# Side-chain swaps in a minibinder against a bacterial C40 family peptidase

A phenylalanine lies at the heart of this site on a bacterial C40 family peptidase, its ring part of a hydrophobic surface bordered by polar loops.

Target sequence: MRQKAASSLTLQQCRINLPRTAQQQYDVTQHIPLSEAQAGDLVFFHSTYNAGSYITHVGIYLGNNRMFHAGDPIGYADLTSPYWQQHLVGAGRIKQ

Starting binder, 64 residues: QEETFYLPVEGPSKKAPDSYVEMFQDAAKILLKRLGKKASDFTVKPVSDPDDPAGYYIEIRRKQ

Computed backbone of the complex, before any changes:
Amino acid sequence: MRQKAASSLTLQQCRINLPRTAQQQYDVTQHIPLSEAQAGDLVFFHSTYNAGSYITHVGIYLGNNRMFHAGDPIGYADLTSPYWQQHLVGAGRIKQ
Amino acid sequence: QEETFYLPVEGPSKKAPDSYVEMFQDAAKILLKRLGKKASDFTVKPVSDPDDPAGYYIEIRRKQ
């Protein structure tokens, strides 16, 4: 199944760093285990909905097993919960 | 050159009320601090998804 690329040329022209989709962000960040993540790293998840990509969701790691994410609903999540543990892939550090 | 980051907003029919904007701004400050950036140099706001009129991304963009 072909992976759907999310793109908006106008918005992407303003970027020199991170692409739009969670899968694309995963592909361009340095992967590290959550145990080594620091506040401000990204965290990635699989299978949070039926998608054509392995990575389906991303949030901003806040430290202490907490993240902010633009899910449904938008807000904070505890990464020790069974749901997030079941879907956790790992963290990604934005390269500079 | 502009530095821009987007956080995809998941789910159908999204609305970006002021309270969500404040939460985005708080999280963005943490991300920007990790990158060694001054948060006051950036705007943080929801932006419309051109492919889904009810959808939004969180945009973190360097001010001009």

That phenylalanine, target F68, initially met both the binder's helix and its strands. Each variant was made from the template, meaning the best design so far, and compared with it. All structures and outcomes came from computer prediction, and none was measured in an experiment.

## 1. V9A

Binder V9, in the loop after the first strand, rested against target A70. With alanine there, the design was predicted to bind about as tightly as the template, which stayed in place. The shorter side chain only grazed target A70, suggesting that valine's contact contributed little.

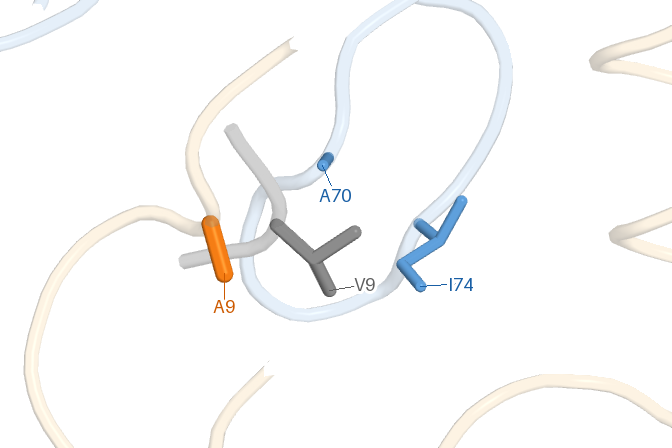
V9A beside target A70 and I74, with the old side chain gray, the new one orange and target residues blue. Throughout, dashed lines are the polar contacts of just the one model drawn; the text follows the consensus of the predictions, so the two can differ.

## 2. V9N

The same valine, lying against target A70, became a polar asparagine. Predicted binding was essentially unchanged, and the swap was not kept. Binder N9 hydrogen-bonded to the backbone of target A70, apparently an even trade for the hydrophobic contact.

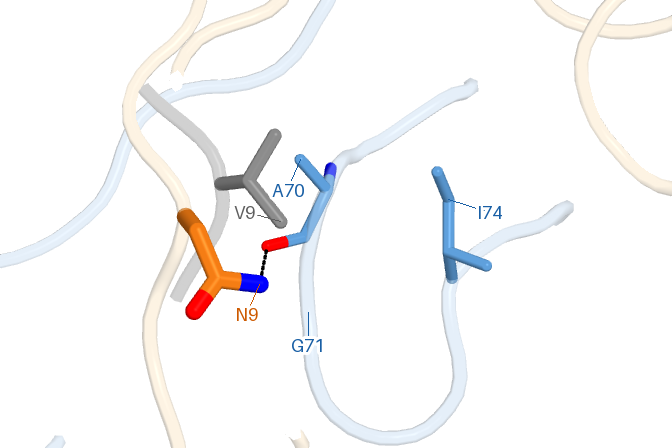
V9N with target A70, G71 and I74.

## 3. Q1Y + Y6Q

The binder's terminal Q1 had no lasting contact, while Y6, in the first strand, lay against target R20 and made a backbone hydrogen bond to target Q25. The pair was predicted to bind more weakly. Binder Y1 reached target N17 and L18, and binder Q6 hydrogen-bonded to target R20, but the pose shifted and the binder's loop lost its hold on target A70. Removing the ring at position 6 may have loosened the strand, though neither swap was tested alone.

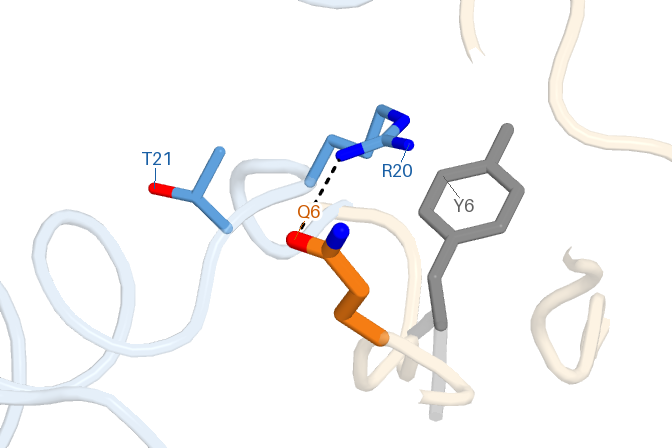
Y6Q near target R20 and T21, with the old binder laid onto the new pose.

## 4. K37R

Binder K37, in the loop after the helix, only brushed target Q96. The arginine variant was predicted to bind more tightly and became the template. R37 hydrogen-bonded to target Q96 and the backbone of target C14, while binder L35 gave up its backbone bond to that glutamine. Arginine's broad guanidinium group probably bridged acceptors that lysine's single amine could not.

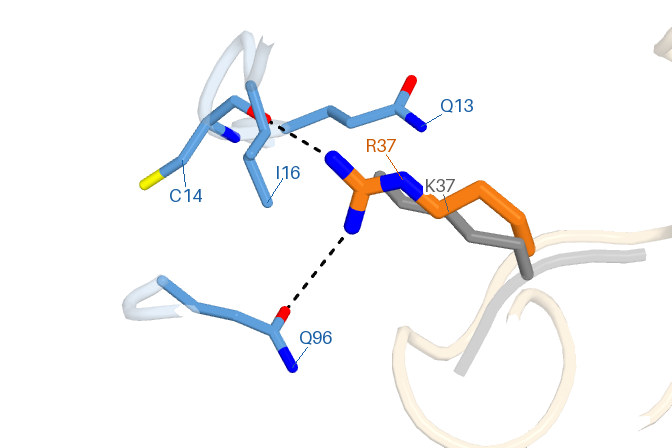
K37R among target Q13, C14, I16 and Q96.

## 5. L31M + R34Q

On the binder's helix, L31 touched target I60 and I94, while R34 met target Q38 and G40 and formed a salt bridge with target D41, close to the like-charged target R93. Together the swaps were predicted to make the design bind more weakly. M31 kept leucine's contacts, but Q34 lost target Q38 and offered target D41 only a neutral hydrogen bond. The salt bridge may have been worth more than relief from repulsion, although methionine could share the blame.

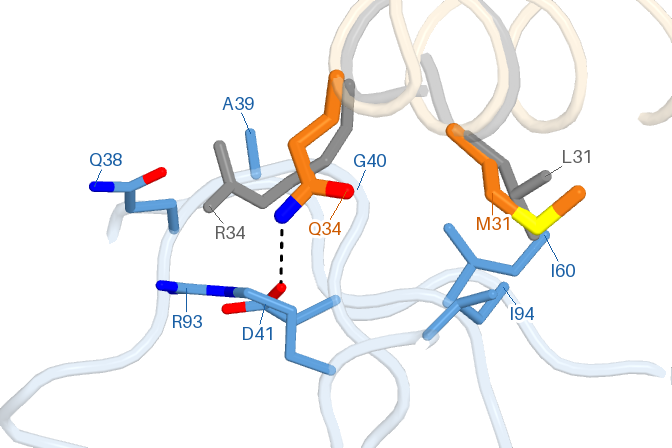
R34Q and L31M with target Q38, G40, D41, I60, R93 and I94.

## 6. E2Q + L35F

Binder E2 skimmed target R15 and N17, and binder L35, late in the helix, sat against target I94 and Q96. This variant was predicted to bind far more weakly. Q2 held no contact, and F35 added target I16, but neighboring binder residues L31, R34 and R37 each lost an interaction. The bulky ring may have pushed this end of the helix out of place.

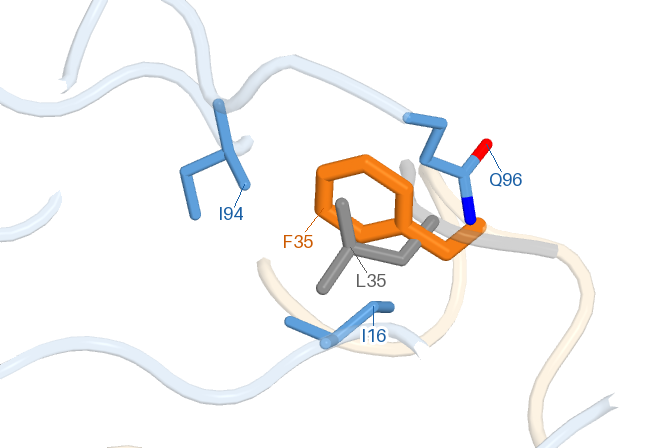
L35F with target I16, I94 and Q96.

## 7. Q1W + E3Q + R37W

Binder Q1 touched target R15, binder E3 hydrogen-bonded to the backbone of target I16, and binder R37 bridged target C14 and Q96. The combination was predicted to bind much more weakly. The new side chains settled along target T10 to C14 without the old hydrogen bonds, and binder T4 lost its backbone bonds to target N17 and L18. Added surface contact apparently could not replace that polar network.

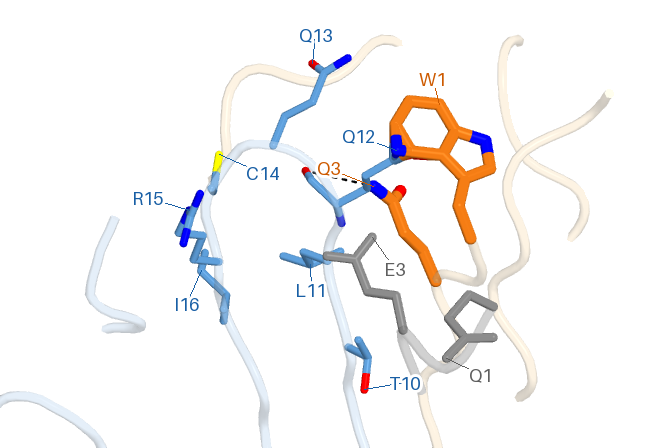
E3Q and Q1W along target residues T10 to I16.

## 8. Q1R + L35M + R37H

In the template, Q1 leaned on target R15, L35 on target I94 and Q96, and R37 bonded to target C14 and Q96. With all three replaced, the design was predicted to bind far more weakly. M35 added target I16, but R1 and H37 found no stable partner, the pose moved, and binder T4 lost its backbone bonds. Losing the arginine at position 37 was one plausible cause.

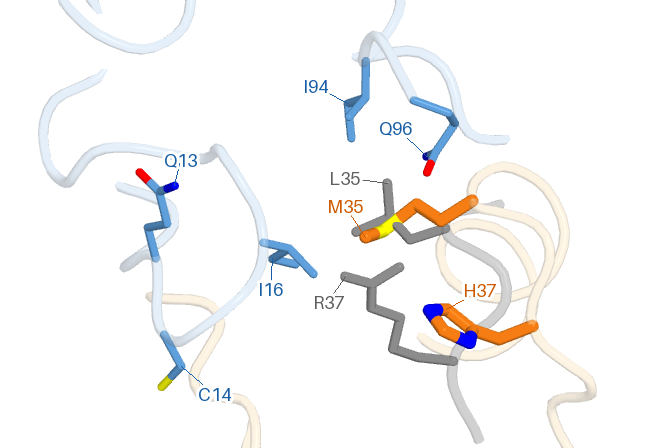
L35M and R37H near target Q13, C14, I16, I94 and Q96.

## 9. E3Q + L35F

Binder E3 bonded to the backbone of target I16, and binder L35 lay against target I94 and Q96. The double swap was predicted to bind far more weakly. Both new side chains touched target I16, while binder T4 lost its backbone bonds and binder L31 left target I94. That last loss also accompanied L35F in variant 6, hinting at crowding without isolating it.

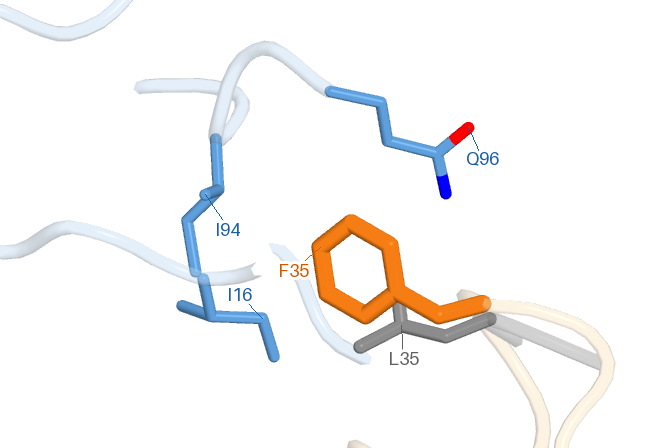
L35F beside target I16, I94 and Q96, with the old binder laid onto the new pose.

## 10. R62K

Binder R62, in the third strand, had no persistent contact with the target. The lysine variant was predicted to bind more weakly. K62 made no steady contact either, and the hydrogen bond to target Q96 passed from binder R37 to the backbone of binder L35. The contacts did not clearly explain the result.

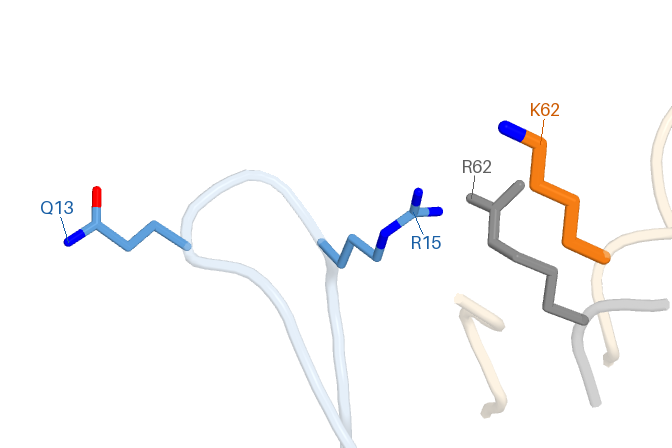
R62K with target Q13 and R15.

## 11. Q1S + E2Q + V9L

Binder Q1 rested on target R15, binder E2 grazed target R15 and N17, and binder V9 touched target A70. The design was predicted to bind more weakly. Q2 took over the contact with target R15 and L9 still met target A70, but binder L7 shifted from target F68 and A70 to target I60. The larger residue at position 9 may have displaced it.

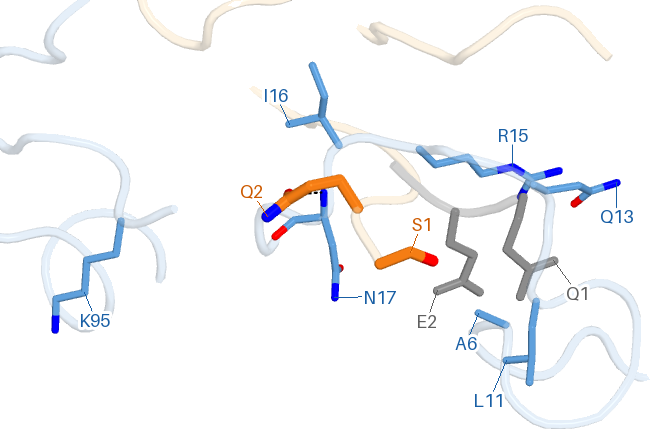
E2Q and Q1S near target Q13, R15, I16 and N17, with the old binder laid onto the new pose.

## 12. V9T + F24R + R37S

Binder V9 touched target A70, F24 in the helix covered target F68 and I74, and binder R37 bonded to target C14 and Q96. This variant was predicted to bind far more weakly. Its placement was too uncertain for contacts to be read. Putting a charge against the hydrophobic center was a likely cost, perhaps compounded by the loss of R37.

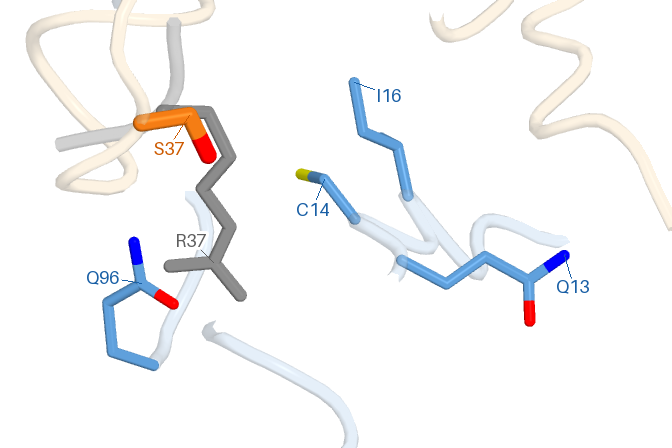
R37S with target Q13, C14, I16 and Q96.

## 13. E10T + P17A

Binder loop residue E10 lay against target Y49 and H57 and shared a backbone hydrogen bond with target A70, while P17, in the binder's helix, made no steady contact. The pair was predicted to bind more tightly, and both swaps joined the template. T10 kept the backbone bond and added a side-chain bond to the backbone of target A70, which binder G11 now also engaged. Threonine probably drew the loop closer, though A17 may have helped. The gain came even as binder R37 lost its bond to target Q96.

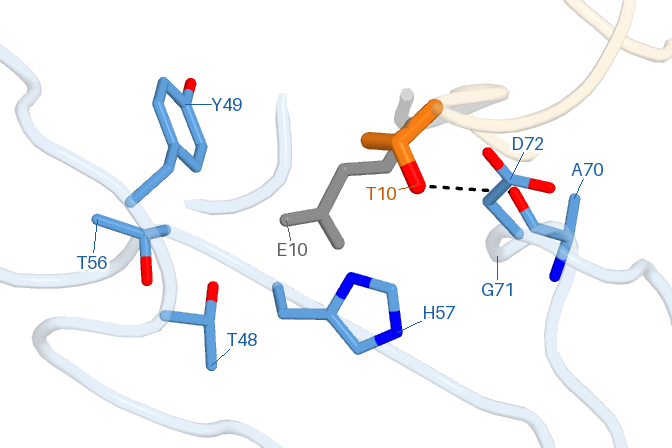
E10T near target Y49, H57, A70, G71 and D72.

## 14. E3Y + Y6N + T10N

Binder E3 touched target R15 and bonded to target I16, and binder T10 held target A70. Binder Y6 lay over target P19 and R20, with hydrogen bonds to target L18, R20 and Q25. Replacing them gave a design predicted to bind much more weakly. Y3 met target I16, but N6 scarcely reached target Q25, N10 held nothing, and binder T4 lost its backbone bonds. The strand and loop seemed to have lost their anchors together.

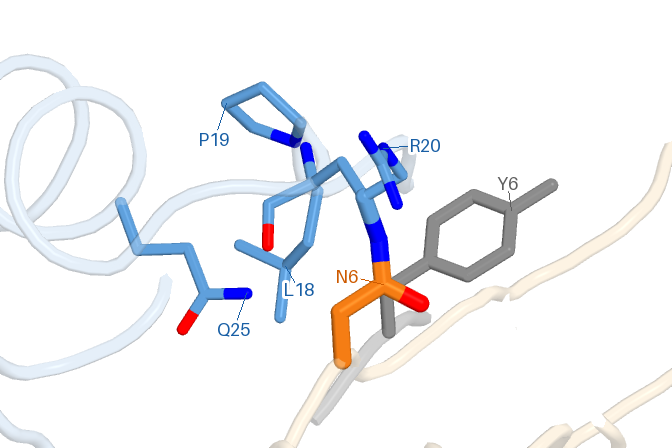
Y6N with target L18, P19, R20 and Q25.

## 15. E2P + F24L + A27G

Binder E2 grazed target R15 and N17. On the binder's helix, F24 touched target F68 and I74, and A27 touched target F68. This combination was predicted to bind more tightly and became the template. L24 kept phenylalanine's partners, P2 and G27 made only glancing contacts, binder I30 gained target I60, and binder R37 regained its bond to target Q96. Smaller side chains may have seated the helix better, but no single swap could be credited.

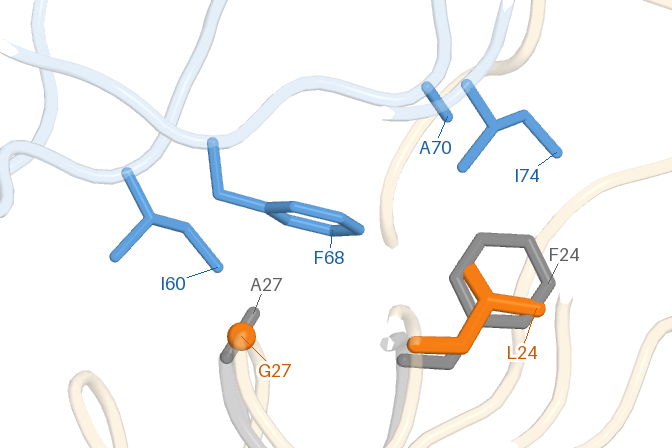
F24L and A27G over target I60, F68, A70 and I74.

## 16. Y56I

Binder Y56, in the third strand, made only marginal contact with target I74. With isoleucine, the design was predicted to bind more weakly. I56 had no stable target partner, and binder R37 lost its bond to target Q96. These changes explained little, though the ring might have supported the binder's own fold.

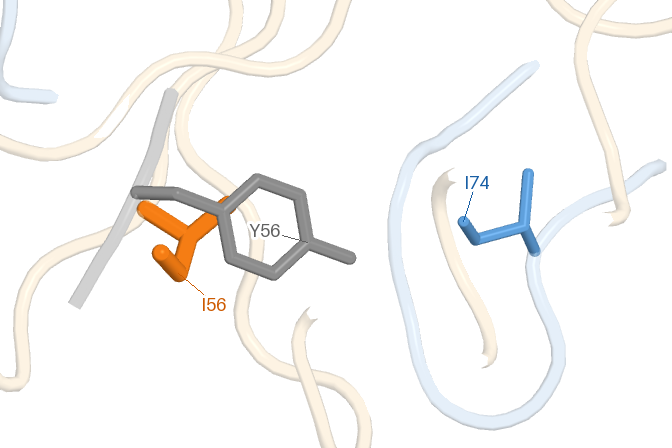
Y56I with target I74.

## 17. F5L

Binder F5, in the first strand, nestled against target I16 and L18. The leucine variant was predicted to bind about as tightly, so the template stood. L5 kept both partners, suggesting that this position needed hydrophobic bulk more than an aromatic ring.

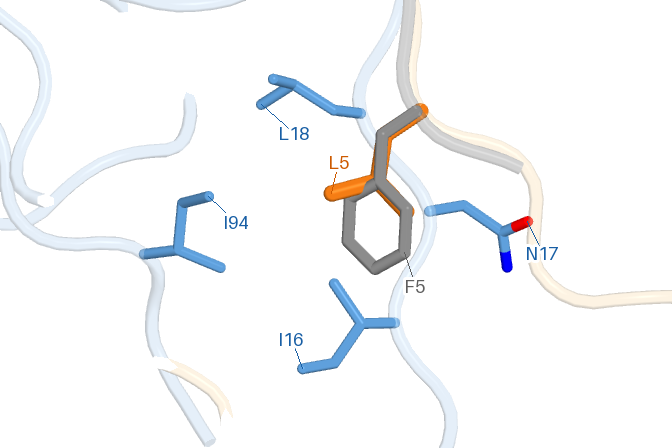
F5L beside target I16, N17, L18 and I94.

## 18. F5L + M23I + I30V

Binder F5 touched target I16 and L18. On the binder's helix, M23 met target F68 and Y76, and I30 met target A39, I60 and L62. Predicted binding hardly changed, and the swaps were not kept. Each new side chain retained its predecessor's partners, so these patches appeared to tolerate modest changes in hydrophobic shape.

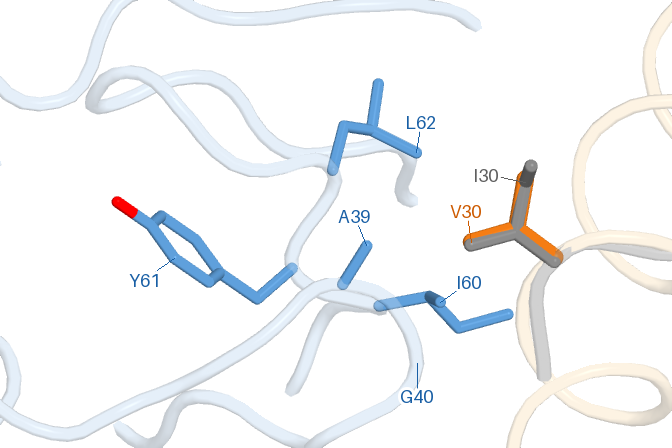
I30V with target A39, G40, I60, Y61 and L62.

## The resulting design and what the target favored

The best design was variant 15, carrying E2P + E10T + P17A + F24L + A27G + K37R. It was predicted to bind far more tightly than the start, with a confidently modelled interface.

Final sequence: QPETFYLPVTGPSKKAADSYVEMLQDGAKILLKRLGRKASDFTVKPVSDPDDPAGYYIEIRRKQ

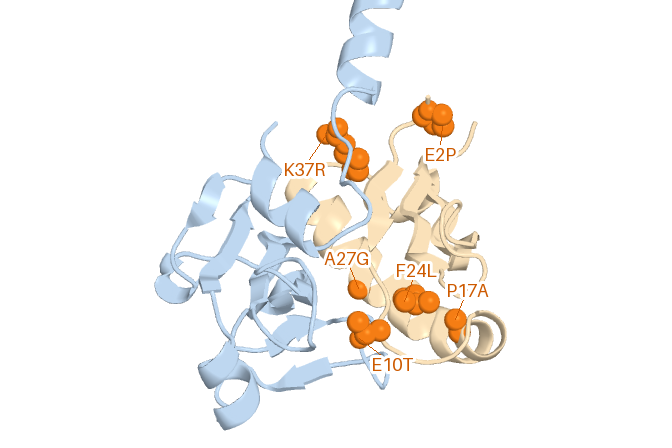
The whole final complex, with the target pale blue, the binder pale orange and side chains that differ from the start as orange spheres.

The predictions favored a hydrophobic center held by hydrogen bonds at its edges. Binder L7, M23 and L24 covered target F68, while binder I30 and L31 covered target I60. Binder positions 5, 23 and 30 accepted similar hydrophobic residues, and leucine at 24 did well alongside glycine at 27.

Along one edge, the models favored backbone pairing of binder T4 and Y6 with target L18, a tyrosine at 6 over target R20, and a threonine at 10 beside target A70. Binder position 9 tolerated alanine or asparagine. At the other edge, they favored arginine at 34 for target D41, leucine at 35 against target I94, and arginine at 37, the only gain traced to a single swap.

The predictions disfavored larger or longer side chains at binder position 35, a charge at 24, and replacement of binder E3, Y6, R34 or R37, although this evidence came mostly from combined swaps. They also favored keeping binder Y56 and R62, despite their having little or no contact with the target.